# Fitting an antibody to a helix and loop on a bacterial toxin

The starting design was an antibody Fv, a pair of heavy and light variable domains, modelled against a toxin from Alphaproteobacteria. All structures and binding effects here were computed rather than measured, and may be mistaken.

Target sequence: MAEYRLSERTRADLIDIYDFTESRFGKYQAEAYYAGLIRSFGLLADFPLIGQQVDELAAGYRRFRFQSHLIFYTVQPDHVEIRAILHGAQDIRPQLFD

Starting design: VH: EVQLVESGGGLVQPGGSLRLSCAASGFTVSKYNMSWVRQAPGKGLEWVSLIAKSGYNKYYADSVKGRFTISRDNSKNTLYLQMNSLRAEDTAVYYCAREEELEGKSAFGVWGQGTLVTVSS VL: DIQMTQSPSSLSASVGDRVTITCQASQDVDRILNWYQQKPGKAPKLLIYDASKLHTGVPSRFSGSGSGTDFTFTISSLQPEDIATYYCQQGSAFPFTFGQGTKVEIK

Co-folded model of the target and the binder:
């Protein structure tokens, strides 16, 4: 059975996204967006190679889009590791992944 | 009393660098989303950057992305803006602002007095 | 980017007059629209948030209305201390954007 794990950075990203969405659009929208992200992690666990390779940002990283956010992850022998969830308004460059 | 105080502004040549500071008092800076907002002389307000509560998520206007870096030192309760590759159009008064959560809604409710940055040959 | 267009750019009115400023967004911003007052040489001050809610300590002569793309800010009875530039601001999407400002003067 395929599985995913969340990095400490990703857990913080989820909190920030929920807080932002709730404070602007309300609890229902925040919960729906959160559920969509969780469903995407499940998809990545089932299909680890579906995301675009982005080795130029960080070796071994793949990227998958969910609405306004990009999910960054790596493929491990027995799971996918969700590394970050970044918005397009962020300065996405290699130093972010050190 | 809740207060924000900017410092570090000054005269700098194009291509130069400057670091702005925003000292917060009366609240814990890491419990709020914090922004920089600038205003060119005689012009309107322009949002520049925001750092989220976690400190991991940092957002930028396209005009400054790649040149400016927002950061925070929680032990000093201070927000920073590192400005590199400065251009004449970066000349402005720079304000730091705290994002309020007012009955579950967001707005910039606390502002500093601003610090002037002048980029000129 | 969501552009915010204010109208008028400036106005003059007498003490006691009703003043109305409009703000139009280029895209739907729901009710995530704020109004700020800025006096010469000072930082902006939040007046209204969520399109229509008064911030603490703001006089009741100030009001706001609207949703989606069309918003209105009103001063029901202009006072001398209301001489300022007023800005609308959307917080719905990055980058956050302000209107160009409306300068209000006393005749």
């Amino acid at each position: 059975m395929a599985e995913y794990r969340l990095s400490e950075r990703t857990r913080a990203d989820l909190i920030d996204i929920y807080d932002f969405t709730e404070s602007r659009f309300g609890k229902y929208q925040a919960e729906a967006y959160y559920a969509g992200l969780i469903r995407s992690f499940g998809l990545l666990a089932d299909f680890p190679l579906i995301g675009q390779q982005v080795d130029e940002l960080a070796a071994g990283y793949r990227r998958f889009r969910f609405q306004s956010h990009l999910i960054f992850y790596t493929v491990q022998p027995d799971h996918v590791e969700i590394r970050a969830i970044l918005h397009g308004a962020q300065d996405i460059r290699p130093q972010l992944f050190d | 009393e809740v207060q924000l105080v900017e410092s570090g502004g000054g005269l700098v040549q194009p291509g130069g660098s400057l670091r702005l500071s925003c000292a917060a008092s009366g609240f814990t800076v890491s419990k709020y989303n914090m922004s920089w907002v600038r205003q060119a002389p005689g012009k309107g307000l322009e949002w520049v950057s925001l750092i989220a509560k976690s400190g991991y998520n940092k957002y930028y206007a396209d005009s400054v992305k790649g040149r400016f870096t927002i950061s925070r030192d929680n032990s000093k309760n201070t927000l920073y803006l590192q400005m590199n590759s400065l251009r004449a159009e970066d000349t402005a008064v720079y304000y730091c602002a705290r994002e309020e959560e007012l009955e579950g809604k967001s707005a910039f409710g606390v502002w500093g007095q601003g610090t002037l940055v002048t980029v000129s040959s | 980017d969501i552009q915010m267009t204010q109208s008028p750019s400036s106005l003059s009115a007498s003490v006691g007059d009703r003043v109305t400023i409009t703000c139009q967004a280029s895209q739907d911003v729901d009710r995530i629209l704020n109004w700020y007052q800025q006096k010469p040489g000072k930082a902006p001050k939040l007046l209204i948030y969520d399109a229509s809610k008064l911030h603490t300590g703001v006089p009741s002569r100030f009001s706001g209305s609207g949703s989606g793309t069309d918003f209105t800010f009103t001063i029901s009875s202009l006072q001398p201390e209301d001489i300022a530039t007023y800005y609308c601001q959307q917080g719905s999407a990055f980058p956050f954007t302000f209107g160009q400002g409306t300068k209000v003067e006393i005749k």

Antibody residues carry H: for the heavy chain or L: for the light chain, and target residues have no prefix. Numbering runs sequentially along each chain.

The antibody lay along a target helix running from R9 to F25 and reached the neighbouring strand and loop around H87, A89 and Q90. Its CDR-H2 loop covered the acidic stretch at D13, D16 and D19. CDR-H3 met S23 and R24, while the light chain rested against F20, R24 and F25.

## The polar contacts at R24 and D16

The first design combined E to D at position H:99 with F to Y at position L:94, and predicted recognition of the target was far poorer. H:E99 had formed a salt bridge with R24, and L:F94 had rested against F20, H87 and A89. The variant could not be placed reliably, so neither the shorter acid nor the added hydroxyl could be singled out. The starting design remained the baseline, the best so far and the parent of the next design.

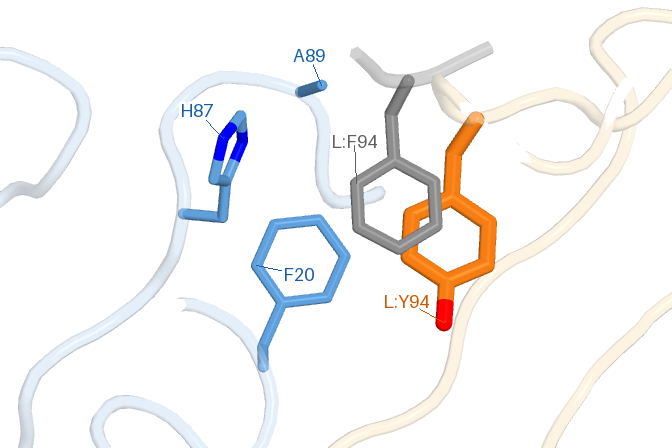
F to Y at position L:94 beside target F20, H87 and A89, with the old side chain gray, the new one orange and target residues blue. These views use one predicted model apiece and draw its polar contacts as dashes; the text counts only contacts that most of the models share.

With N to L at position H:57 and S to D at position L:92, predicted affinity fell sharply. H:N57 had hydrogen-bonded to D13, D16 and Q90, whereas L:S92 had only grazed F20 and F25. No dependable binding geometry emerged. Leucine's side chain cannot hydrogen-bond, a plausible cost, though an acid near the aromatic rings may also have hurt. Neither mutation was kept.

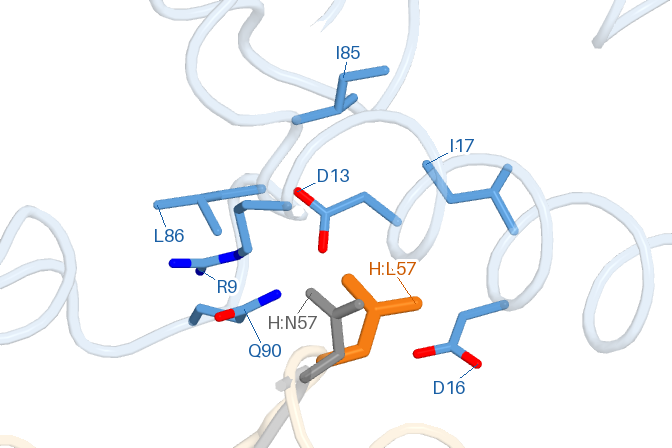
N to L at position H:57, with target residues including R9, D13, D16 and Q90.

Pairing N to L at position H:57 with S to H at position H:106 greatly impaired predicted binding. H:S106 had hydrogen-bonded to S23 and R24, so two polar sites changed together, and the antibody's placement became uncertain. The recurring leucine was a suspect, but it had not been tested alone. The baseline stood.

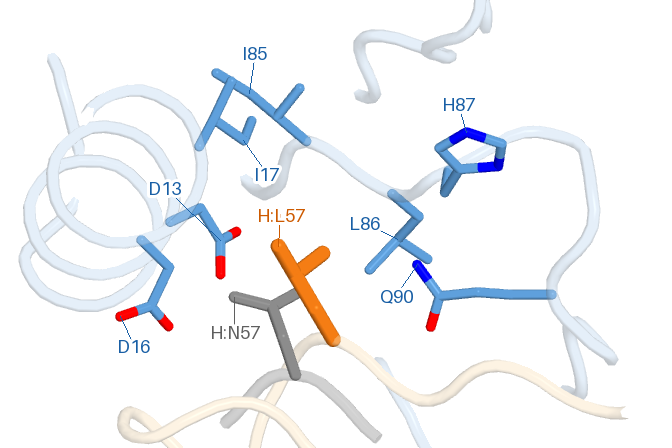
N to L at position H:57, with target residues including D13, D16, H87 and Q90.

## The middle of the helix, around D19 and F20

For this binder, E to K at position H:101 together with I to V at position L:32 helped predicted binding greatly. H:E101 had held a negative charge close to D19. Lysine formed a salt bridge with that aspartate and leaned on S23. The smaller L:V32 still touched R24 and F25, and L:D30 gained contact with F25. Turning repulsion into attraction seemed the likeliest explanation, although valine may have contributed. Both mutations entered the baseline.

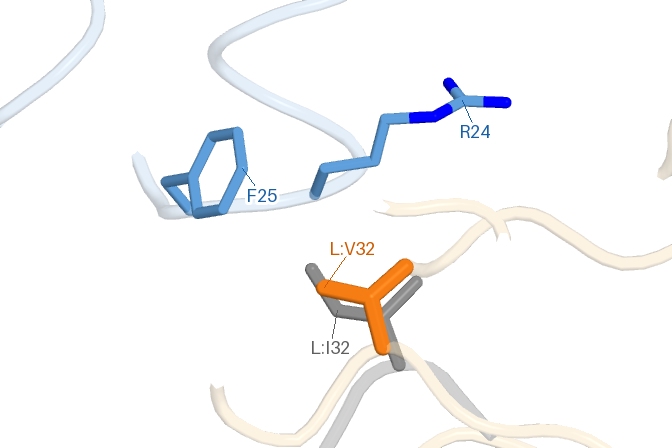
I to V at position L:32, beside target R24 and F25.

A to M at position H:52 plus K to R at position H:101 was an affinity-enhancing change in the modelled complex. Alanine had touched only D16, while methionine also reached F20, a good partner for a flexible, nonpolar side chain. H:R101 stayed against S23 but paired with E22 in place of D19.

Elsewhere, H:Y59 gained a hydrogen bond to Q90, H:N57 lost one to R9, and contacts from H:Y59 and H:Y60 to A89 disappeared. The gains apparently outweighed the losses, and both mutations were carried forward.

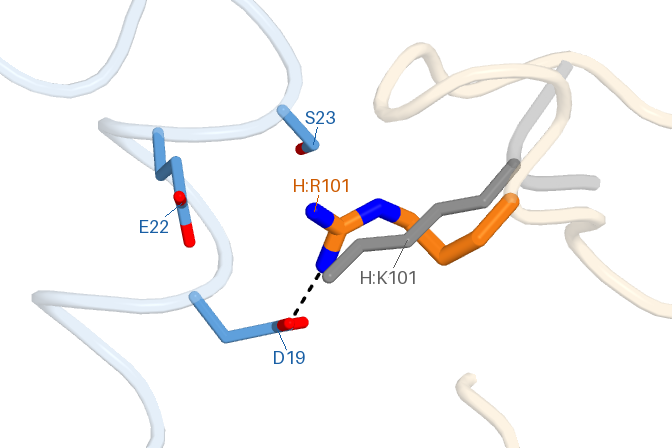
K to R at position H:101, near target D19, E22 and S23.

## The aromatic contacts at R9, F20 and H87

Given Y to W at position H:56 and F to H at position L:94, the antibody was expected to bind far worse. H:Y56 had lain against R9 and A12, and L:F94 against F20. Tryptophan is bulkier and histidine more polar than the residues they replaced, but with no trustworthy structure, either explanation was a guess. Both were dropped.

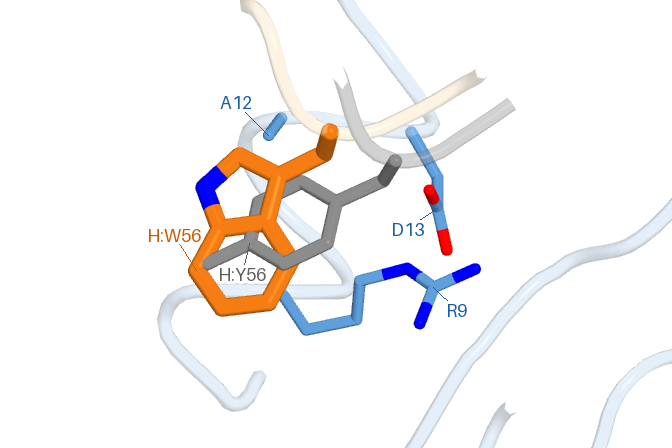
Y to W at position H:56, beside target R9, A12 and D13.

The next design carried Y to D at position H:56, Y to L at position H:59, K to N at position H:105 and S to L at position L:92. Predicted recognition was much poorer, and the baseline was retained. The tyrosines had covered R9, A12, H87 and Q90, while the other two residues had only brushed the target. Removing both rings, and with them a hydrogen bond to Q90, may explain why the complex had no clear arrangement.

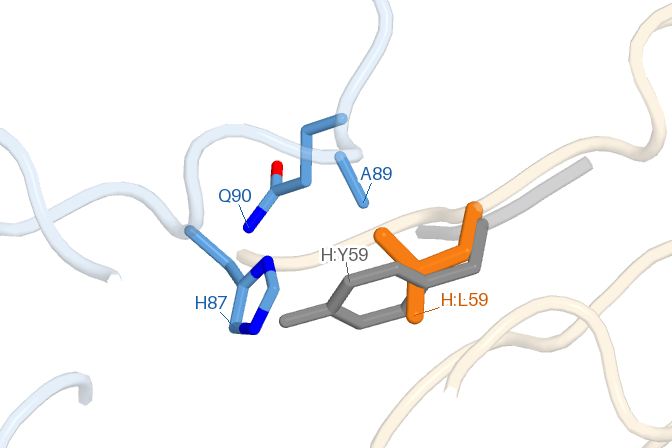
Y to L at position H:59, overlaid on the earlier design's pose near target H87, A89 and Q90.

For Y to F at position H:56 with F to L at position L:94, computed affinity went down. H:F56 still met R9 and A12, and L:L94 still met F20. H:K53 and L:F96 even gained packing against D19 and R24, respectively. The contacts did not explain the decline, and the pair was set aside.

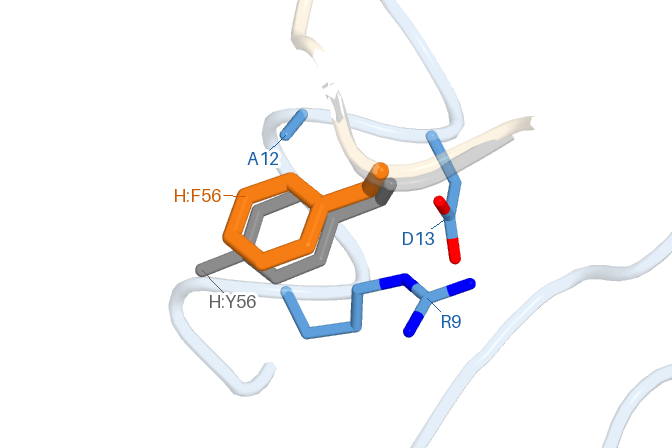
Y to F at position H:56, beside target R9, A12 and D13.

Combining S to D at position H:54, Y to T at position H:56, K to T at position H:58 and Y to D at position H:59 severely impaired predicted binding. H:S54 had hydrogen-bonded to D16, the tyrosines had supplied packing, and H:K58 had skimmed Q90. The variant found no convincing fit. Making this loop more negative beside D13 and D16 probably invited repulsion, compounding the loss of the rings. None was kept.

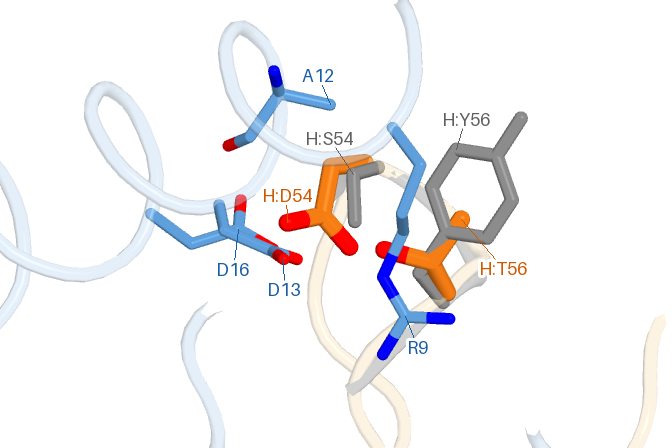
Y to T at position H:56 and S to D at position H:54, overlaid on the earlier design's pose near target R9, A12, D13 and D16.

## The packing around F20, R24 and F25

D to E at position L:30 and V to T at position L:32 together hindered modelled binding. L:E30 preserved the contact with F25, but L:T32 scarcely reached R24, where valine had sat snugly. Threonine resembles valine with a hydroxyl replacing a methyl, suggesting that this spot preferred a nonpolar surface. The baseline was unchanged.

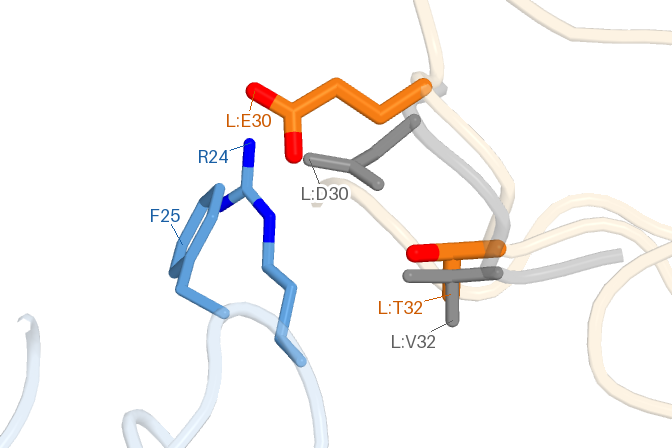
V to T at position L:32 and D to E at position L:30, beside target R24 and F25.

M to A at position H:52, A to G at position H:107, V to I at position L:32 and S to A at position L:92 added up to a strongly affinity-reducing change in the prediction. H:A52 no longer reached F20, H:S106 lost its hydrogen bond to S23, and L:D30 left F25. These losses seemingly outweighed new packing from L:I32 on F25 and H:K53 on D19. Positions H:107 and L:92 made little or no contact either way, though glycine could have loosened its loop. The design was discarded.

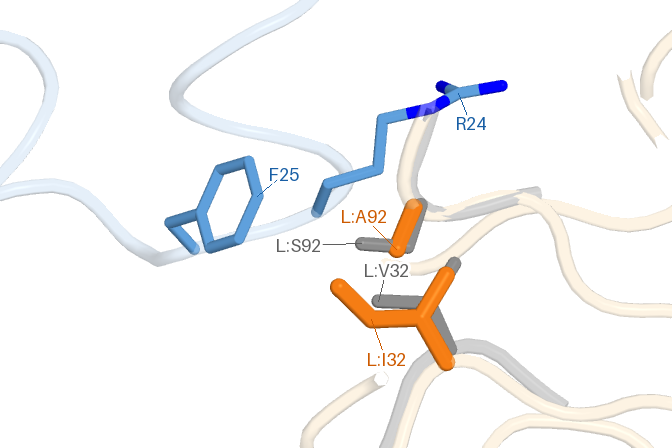
V to I at position L:32 and S to A at position L:92, near target R24 and F25.

## Both ends of the helix and the adjoining loop

With N to Y at position H:57 and E to S at position H:99, the antibody was expected to bind much worse. A large ring replaced the compact amide that had bonded to D13, D16 and Q90, and serine removed the charge that had paired with R24. Either could have been costly, but the structure was too uncertain to tell. The baseline held.

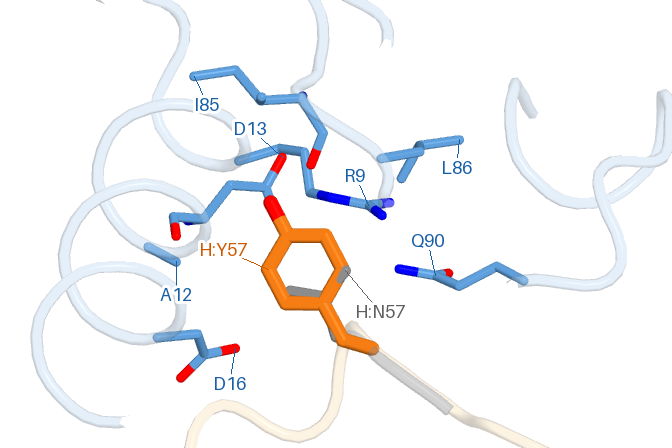
N to Y at position H:57, overlaid on the earlier design's pose among target residues including R9, D13, D16 and Q90.

In the design with Y to L at position H:56 and F to Y at position L:94, predicted recognition was about the same. H:L56 kept R9 but lost A12, while L:Y94 extended beyond F20 to H87 and A89. The heavy chain regained its earlier contacts with A89 and its hydrogen bond to R9. It also gave up H:M52's contact with F20 and hydrogen bonds from H:S54's backbone to D16 and H:Y59 to Q90. These shifts may have cancelled out, and the design was not adopted.

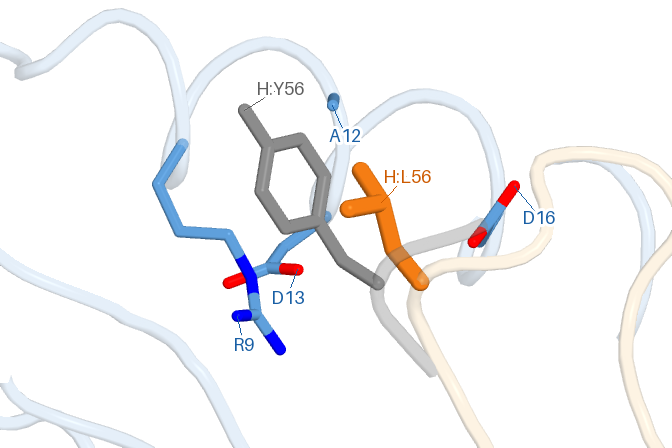
Y to L at position H:56, beside target R9, A12, D13 and D16.

For S to A at position H:106, F to L at position H:108, G to D at position L:91 and F to Y at position L:94, predicted affinity went up. L:D91 kept glycine's backbone hydrogen bond to R24 and added a salt bridge. L:Y94 again reached H87 and A89 as well as F20. H:A106, despite losing serine's hydroxyl, bonded to S23 backbone to backbone and rested on R24.

Position H:108 had no lasting target contact before or after. L:S92 settled against F25, while H:E99 came near the like-charged D19. The new salt bridge and broader aromatic contact were plausible contributors, though neither was isolated. All four mutations joined the baseline.

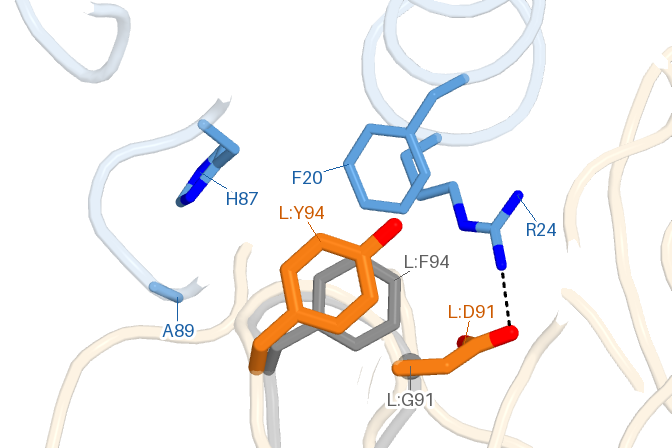
F to Y at position L:94 and G to D at position L:91, with target F20, R24, H87 and A89.

E to D at position H:99 with V to S at position L:32 greatly impaired computed binding. H:D99 kept the R24 salt bridge and escaped the repulsion from D19, but L:S32 lost F25 and only grazed R24. Although L:D91 gained packing on R24, H:M52 left F20, L:D30 left F25 and H:A106 lost its bond to S23. Weaker nonpolar packing was a reasonable explanation, but the shorter acid may have shared responsibility. Neither was retained.

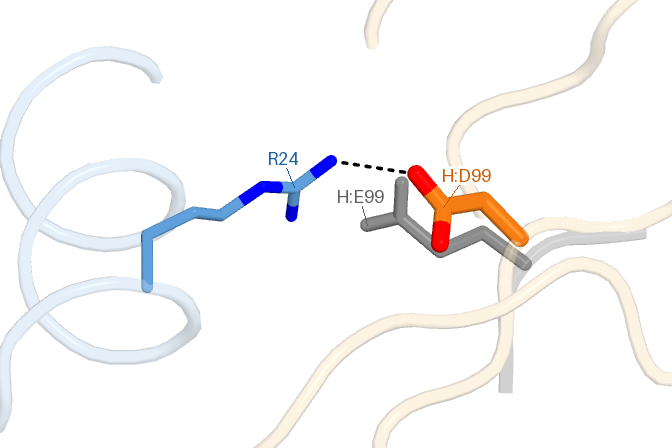
E to D at position H:99, beside target R24.

## The whole interface

The best design overall carried H:M52, H:R101, H:A106, H:L108, L:V32, L:D91 and L:Y94. It was predicted to bind far better than the start, with a confidently modelled interface.

Final design: VH: EVQLVESGGGLVQPGGSLRLSCAASGFTVSKYNMSWVRQAPGKGLEWVSLIMKSGYNKYYADSVKGRFTISRDNSKNTLYLQMNSLRAEDTAVYYCAREERLEGKAALGVWGQGTLVTVSS VL: DIQMTQSPSSLSASVGDRVTITCQASQDVDRVLNWYQQKPGKAPKLLIYDASKLHTGVPSRFSGSGSGTDFTFTISSLQPEDIATYYCQQDSAYPFTFGQGTKVEIK

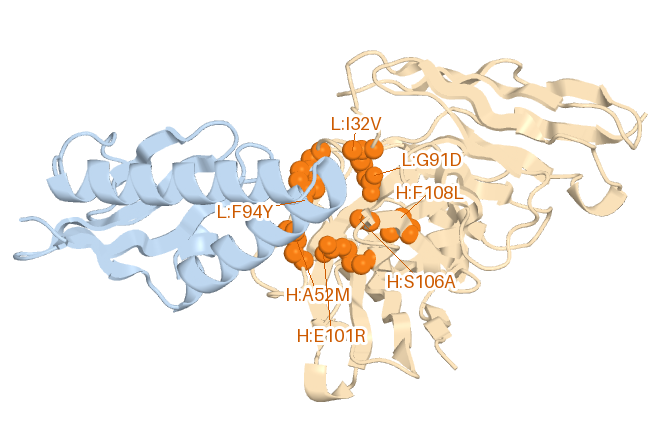
The final complex, with the target pale blue, the binder pale orange and side chains that differ from the start as orange spheres.

Because mutations always came in groups, preferences at single positions remained inferences. The predictions favored matching the helix's charges: a positive side chain at H:101 for D19 and E22, H:K53 beside D19, and glutamate at H:99 with aspartate at L:91 around R24. They also favored covering its nonpolar surface, with methionine at H:52 and L:F96 on F20, valine at L:32 against R24 and F25, and tyrosine at L:94 spanning F20, H87 and A89.

In CDR-H2, the favored designs kept the small hydrogen-bonding residues H:S54 and H:N57 near D16, alongside H:Y56 on R9 and A12 and H:Y59 on H87 and Q90. The predictions argued against adding acids near D13, D16 or D19, placing a bulky hydrophobic residue at H:57, removing both tyrosines together, or making L:32 polar.